Target: anti-sigma factor antagonist from Micromonosporaceae (the sequence may be one domain of it).

Target sequence: MTLSITTSTLADGAVEVSPRGEIDVENAYEIREAVAAQLSAGCPVRIELNMRHVTFIDSVGISALVAAFQLAGVSGVKLVVTRPSRFAHRQLWVTGLLGLFGNPQPFEESVTA

Starting binder, a 71-residue minibinder: SYFREMYEEFKKPVKLLRSLFQEGKLSSEQIRGIFAGQERFVDAQPELSEEEKEELKEYLQEQKQRILAEN

Predicted complex (target, then binder):
Amino acid sequence: MTLSITTSTLADGAVEVSPRGEIDVENAYEIREAVAAQLSAGCPVRIELNMRHVTFIDSVGISALVAAFQLAGVSGVKLVVTRPSRFAHRQLWVTGLLGLFGNPQPFEESVTA
Amino acid sequence: SYFREMYEEFKKPVKLLRSLFQEGKLSSEQIRGIFAGQERFVDAQPELSEEEKEELKEYLQEQKQRILAEN
């Protein structure tokens, strides 16, 4: 209920994993498992973790992101974060992990003008 | 105070980084880059005085050295 994950294949062969909601101790393992499933199902050229809709993440959630990053790296697959919500971006920023995940720019929601 | 809240906010990230380094999930170079990023975060906080920024960065530098010395 507090976390859902969707996955899609991008035109260039990358896989986008898109968590939505809150990442905490009860569901953080789902991030790693979603990444592991994509690595097992094929050989994506890259994994993009779209954090646009992440509204909460704690240290257990961040540990799961690093674990997923390392798991992809063992398979030779780069994992980056894309379009993080302002909240997710701040969490990566305060922990010093922006560089590890590709220096993503925060998603700026554009009010339809 | 905001300084004390920020100081407490770094305890969990530092503990996390130590654990990840000990587990081999982060390299020494990655640890150095991560702490440099935390220092840039501290420098970006407008609510901290220059003295408070230096104290937090000193803490972060000490924690980095302790982590790197433990391999």

None of these binders has been made or tested: the structures are computed, and every effect on binding is a prediction.

## Trial 1: K25M + Q30R

Two edits go in together. K25 lies in the binder's loop, where its side chain rests against the target's Q70. Q30, in helix 2, sits against the target's L100. K25M swaps a charged chain for a greasy one of similar length, while Q30R lengthens a neutral polar chain and gives it a positive charge.

The pair brings a predicted loss, so K25 and Q30 stay. The model does not place either new side chain reliably, and the contacts therefore offer no explanation. Nor can the loss be assigned to one edit, since the two were made together.

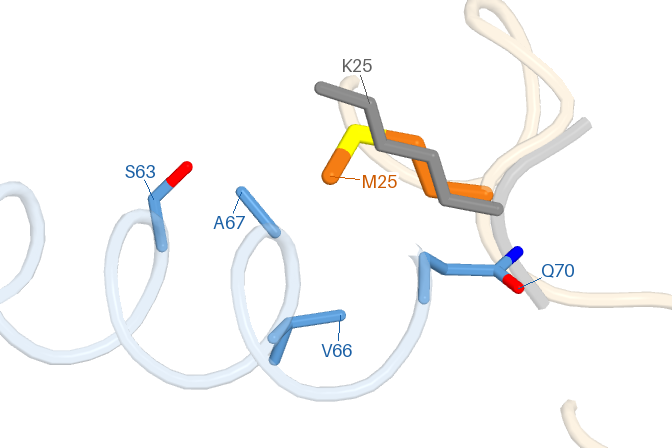
K25M in close-up, with the old side chain in gray, the new one in orange and the target's S63, V66, A67 and Q70 in blue. Here and below, any dashes link polar atoms that lie close in one sampled model; only those that persist from model to model count as bonds in the text.

## Trial 2: F41W

F41 is in helix 2 of the binder and lies against the target's W93 and V94, an aromatic and an aliphatic side chain. The edit keeps an aromatic ring at this position but makes it larger.

The result is a large predicted loss, and F41 is kept. The modelled position of W41 is too uncertain to read contacts from. Size is the likely problem: tryptophan is bulkier than phenylalanine, and the space beside W93 and V94 may not admit it.

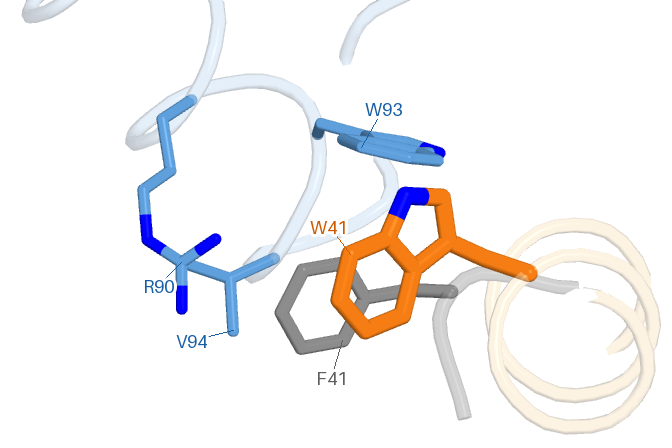
F41W in close-up, with the variant laid onto the earlier design's pose, near the target's R90, W93 and V94.

## Trial 3: F10L

F10, in helix 1 of the binder, packs against the target's V94. Leucine is also greasy, but it is smaller and has no aromatic ring.

This edit gives a large predicted gain, and L10 is carried forward in the best design so far. Oddly, the new side chain makes only marginal contact with V94, less than F10 did. The gain thus does not come from a better direct contact here. Perhaps the smaller side chain relieves crowding, but the contacts do not show that.

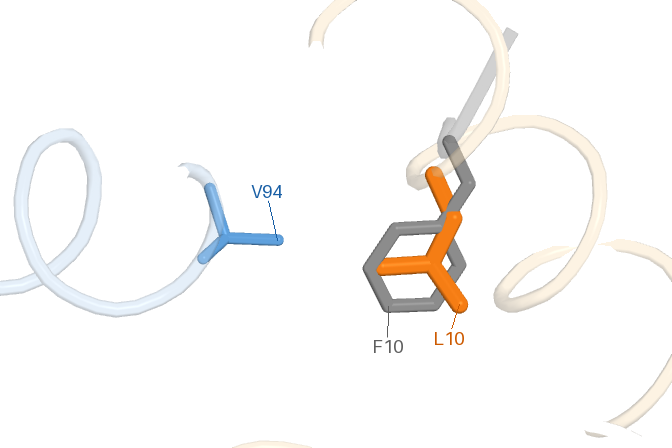
F10L in close-up, beside the target's V94.

## Trial 4: K12F

K12 is in helix 1 and has no lasting contact with the target. The edit replaces its flexible, positively charged chain with a flat aromatic one.

A predicted loss follows, and K12 remains. F12 does gain a contact, packing against the target's S59, yet the design fares worse. One plausible reason is that a large greasy ring gets little in return from a small polar serine. An added contact is not always a useful one.

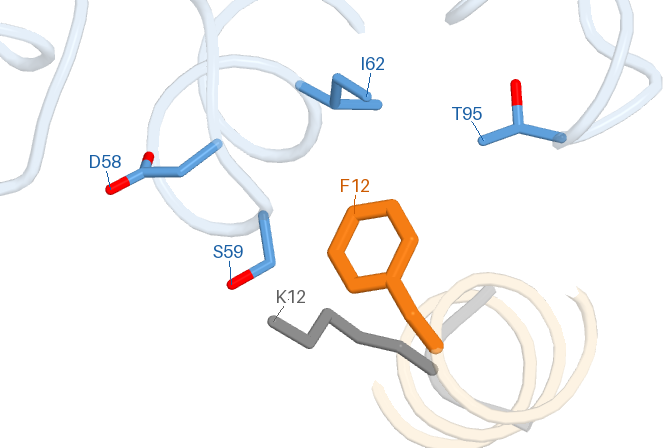
K12F in close-up, with the target's D58, S59, I62 and T95.

## Trial 5: L10Y + F41M

This trial changes both helices. L10 only grazes the target's V94. F41, in the best design so far, packs on the target's R90 as well as on W93 and V94. L10Y brings back an aromatic ring, now with a hydroxyl group, and F41M trades a ring for a flexible, greasy chain.

Together they cause a large predicted loss, so L10 and F41 both stay. Neither new side chain has a dependable modelled position. Losing the ring at 41 may contribute, but the paired edits leave the share of each unknown.

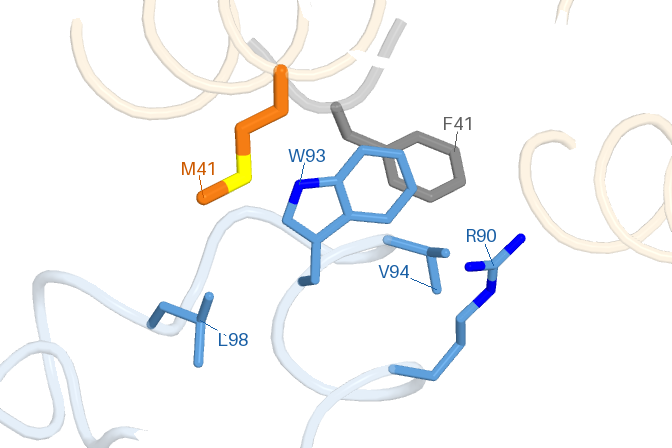
F41M in close-up, with the target's R90, W93, V94 and L98.

## Trial 6: L16Y

L16 is in helix 1 of the binder and packs on the target's I62 and S63. Tyrosine is larger, aromatic and partly polar.

The predicted loss is large, and L16 is retained. The model cannot settle where Y16 goes. The simplest inference is that a site filled by leucine has too little room for tyrosine's ring and hydroxyl.

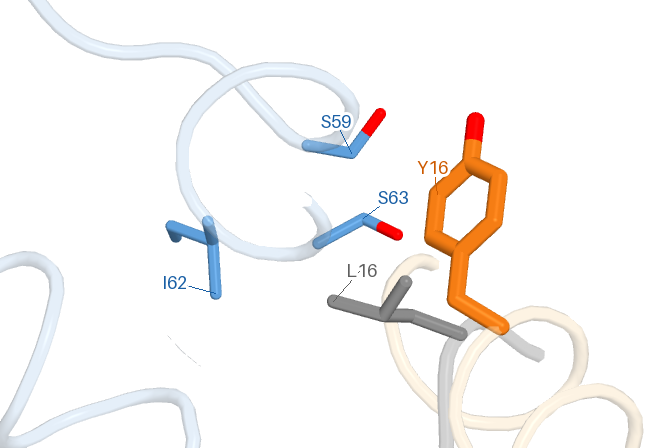
L16Y in close-up, with the variant laid onto the earlier design's pose, near the target's S59, I62 and S63.

## Trial 7: L16G + A44F

The first edit removes the whole side chain that covers the target's I62 and S63. The second is in helix 2, where the small A44 touches the target's W93, and it puts a large aromatic ring there.

Again the predicted loss is large, leaving L16 and A44 in place. No trustworthy contacts can be read for either new residue. Glycine has no side chain to cover I62 and also tends to loosen a helix, which may be part of the cause. What A44F does by itself stays unknown.

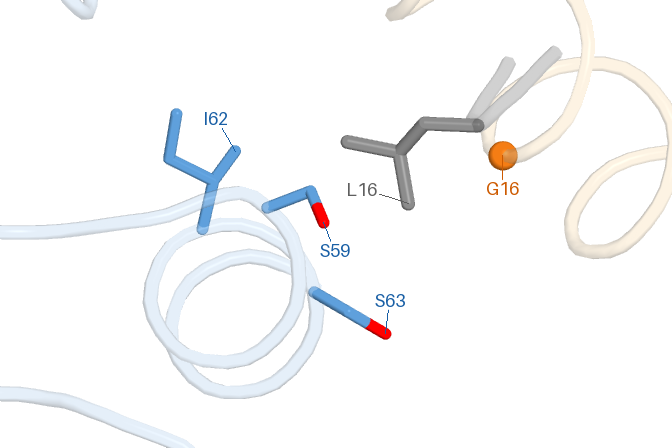
L16G in close-up, with the variant laid onto the earlier design's pose, near the target's S59, I62 and S63.

## Trial 8: K25L

In the best design so far, K25 in the loop has only light contact with the target's V66, A67 and Q70. The edit gives up its charge for a compact, greasy side chain.

Here there is a predicted gain, and L25 joins L10 in the best design so far. L25 packs on Q70, and its backbone forms a hydrogen bond with the same target residue. Leucine probably suits this spot because V66 and A67 are themselves greasy, so a charged chain has little to gain beside them.

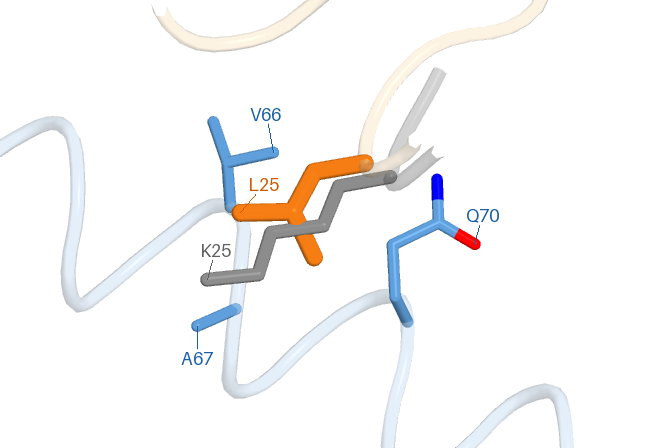
K25L in close-up, with the target's V66, A67 and Q70.

## Trial 9: F41V

F41 packs on the target's R90, W93 and V94. Valine stays greasy but is much smaller and has no ring.

The outcome is a large predicted loss, and F41 stays. V41 still reaches W93 but no longer R90 or V94. Other binder contacts go too: E9 with V94, Q30 with L100 and A44 with W93. Valine is probably too short to span the patch that phenylalanine covers.

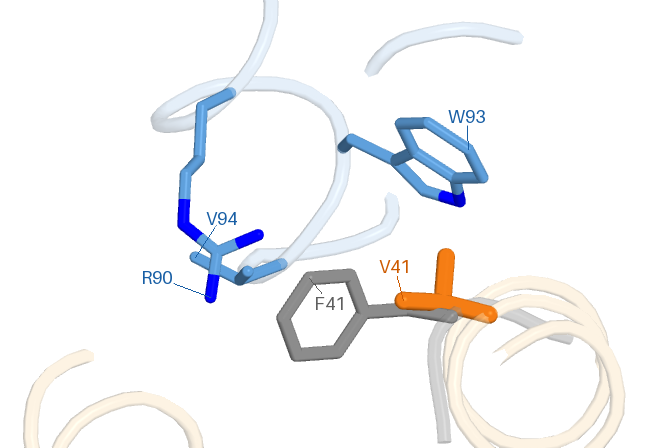
F41V in close-up, with the target's R90, W93 and V94.

## Trial 10: L25P

L25 meets the target's Q70 twice, through side-chain packing and through a backbone hydrogen bond. Proline has a small ring tied back to its own backbone.

This is a predicted loss, so L25 is kept. The backbone hydrogen bond to Q70 survives, but the packing disappears. Proline's side chain likely reaches less far than leucine's, and the hydrogen bond alone does not make up for it.

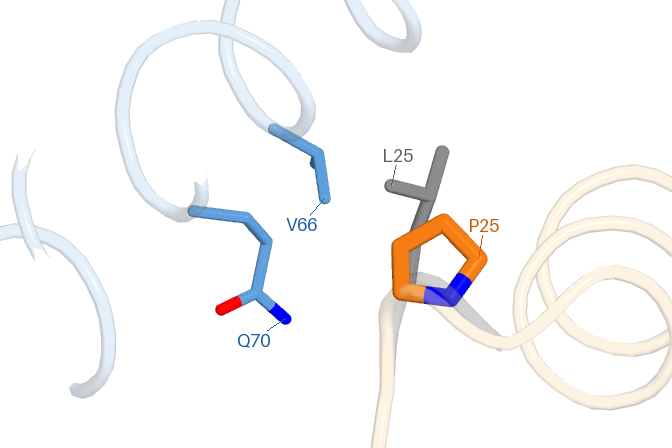
L25P in close-up, with the target's V66 and Q70.

## Trial 11: Q38D

Q38, in helix 2, uses its side chain to hydrogen-bond with the backbone of the target's V94, and it also packs on T95. Aspartate is shorter and negatively charged.

The edit brings a predicted loss, and Q38 remains. D38 has no steady contact with the target. Elsewhere the binder's L26 gains L97, while E9 loses V94, I34 loses L97 and F41 loses R90. The shorter chain probably falls short of what glutamine reached.

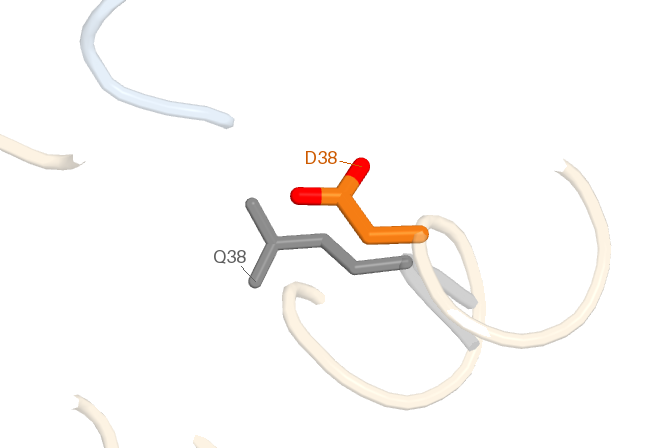
Q38D in close-up, with the old binder laid onto the new pose and no target residue close enough to be drawn.

## Trial 12: L25F + Q38N

L25F puts a bulky ring in the loop where leucine packs on the target's Q70. Q38N shortens the side chain that bonds to the backbone of V94 and packs on T95, without adding a charge.

A large predicted loss results, and both L25 and Q38 stay. The modelled positions of F25 and N38 are not reliable. Excess bulk at 25 and lost reach at 38 are both possible causes, and this trial cannot separate them.

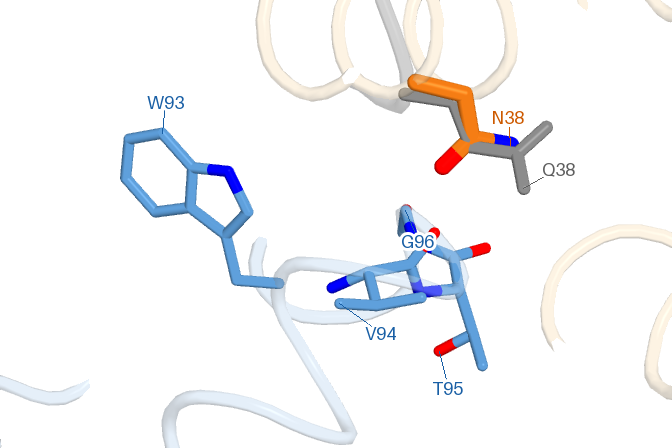
Q38N in close-up, with the target's W93, V94, T95 and G96.

## Trial 13: L25A

This edit cuts L25 back to a single methyl group, at the loop position that packs on and hydrogen-bonds to the target's Q70.

The predicted loss is large, and L25 is kept. A25 has only faint contact with Q70, and the hydrogen bond is gone. In helix 1, E9 loses V94, L16 loses S59 and L20 loses S63. Alanine is probably too small to hold the loop against the target.

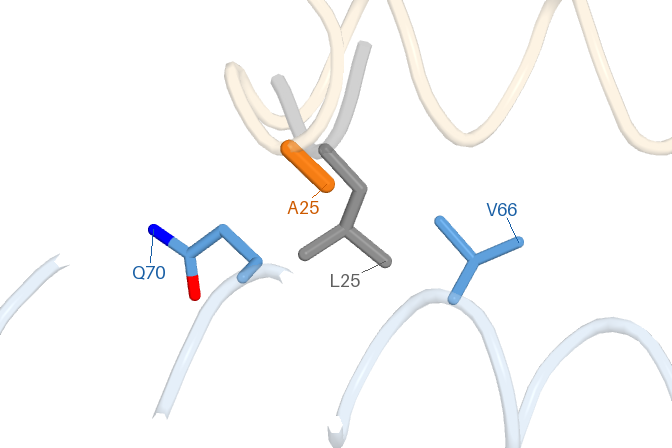
L25A in close-up, with the target's V66 and Q70.

## Trial 14: F41P

F41 again gives up its ring, this time to proline, a residue that usually disrupts a helix when placed within one. The old side chain packs on the target's R90, W93 and V94.

The design suffers a large predicted loss, so F41 stays. P41 touches only W93. The binder's P13 gains V94, but E9 loses V94, L16 loses S59 and Q38 loses T95. Proline is smaller than phenylalanine and a poor fit for a helix, and either trait could account for this.

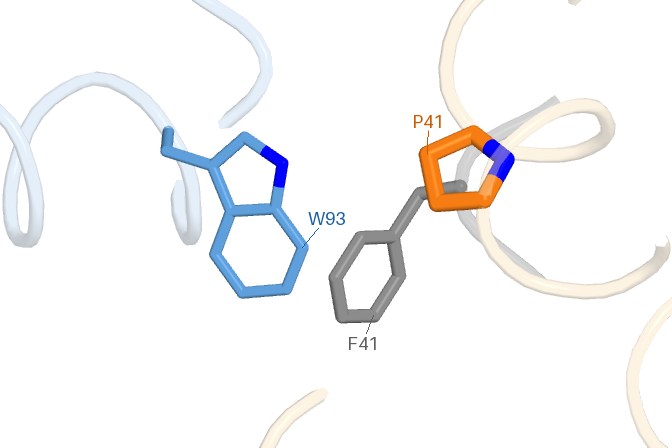
F41P in close-up, with the old binder laid onto the new pose, near the target's W93.

## Trial 15: I34A + Q38I

Both edits are in helix 2. I34 packs on the target's G96 and L97, and I34A trims it to a methyl group. Q38I replaces the side chain that hydrogen-bonds to the backbone of V94 and packs on T95 with a branched, greasy one.

The pair earns a predicted gain, and A34 and I38 both enter the best design so far. A34 keeps G96 but loses L97; I38 keeps T95 without the hydrogen bond. In helix 1, P13 gains V94 and L16 gains T95, while E9 loses V94. Greasy packing near T95 may repay the lost hydrogen bond, though neither edit can be credited alone.

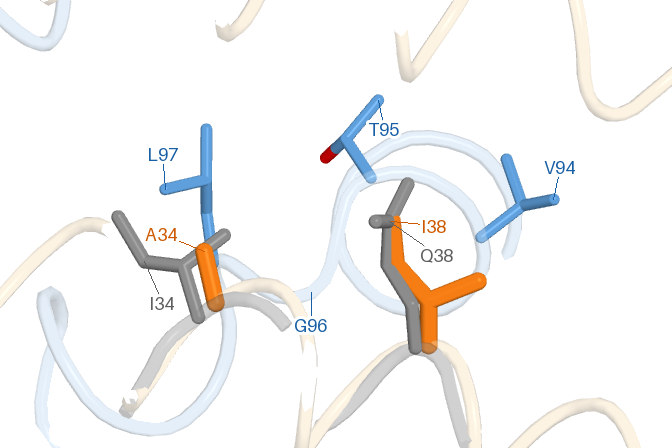
Q38I and I34A in close-up, with the target's V94, T95, G96 and L97.

## Trial 16: L20I

L20, in helix 1, packs on the target's S63 and V66. Isoleucine has the same atoms, branched differently.

The prediction barely moves, and L20 stays. I20 keeps V66 but loses S63. In the loop, L25 gains V66 but loses its backbone hydrogen bond to Q70, and L26 gains L100. With size and greasiness unchanged, these small exchanges plausibly cancel out.

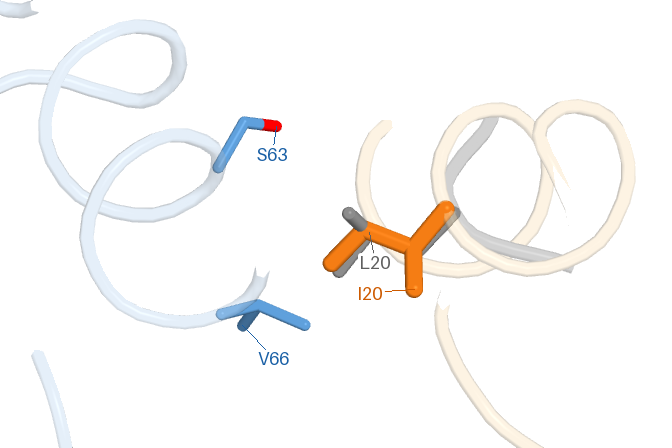
L20I in close-up, with the target's S63 and V66.

## The best design, and what this target wants

The overall best is the design from trial 15, which carries F10L, K25L, I34A and Q38I. It has a large predicted gain over the starting binder.

Final binder: SYFREMYEELKKPVKLLRSLFQEGLLSSEQIRGAFAGIERFVDAQPELSEEEKEELKEYLQEQKQRILAEN

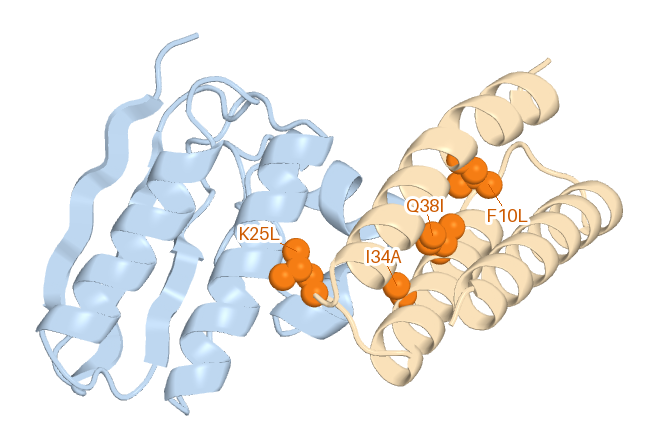
The whole final complex, with the target in pale blue, the binder in pale orange and the side chains that differ from the start as orange spheres.

The predictions favor a mostly greasy binder surface with side chains of well-matched size.

Position 41 matters most clearly. It wants phenylalanine, which covers the target's R90, W93 and V94. Tryptophan, valine and proline each bring a large predicted loss, and methionine does too, though alongside L10Y.

Position 25 favors leucine against A67 and Q70. Alanine and proline are predicted to be worse; phenylalanine also fails, but only in a pair.

In helix 1, position 16 favors leucine over S59, I62 and T95, and tyrosine should be avoided there. Position 20 accepts leucine or isoleucine near V66. Position 10 prefers leucine to phenylalanine, for reasons the contacts leave open. Position 12 is better left as lysine than made aromatic.

At position 38, aspartate is unfavorable, while isoleucine does well together with alanine at 34; how much each contributes is unresolved.

Polar contacts still have a place at the rim of this greasy surface: in the final model, the binder's E9 forms a salt bridge with the target's R90, and Q30 hydrogen-bonds to Q70.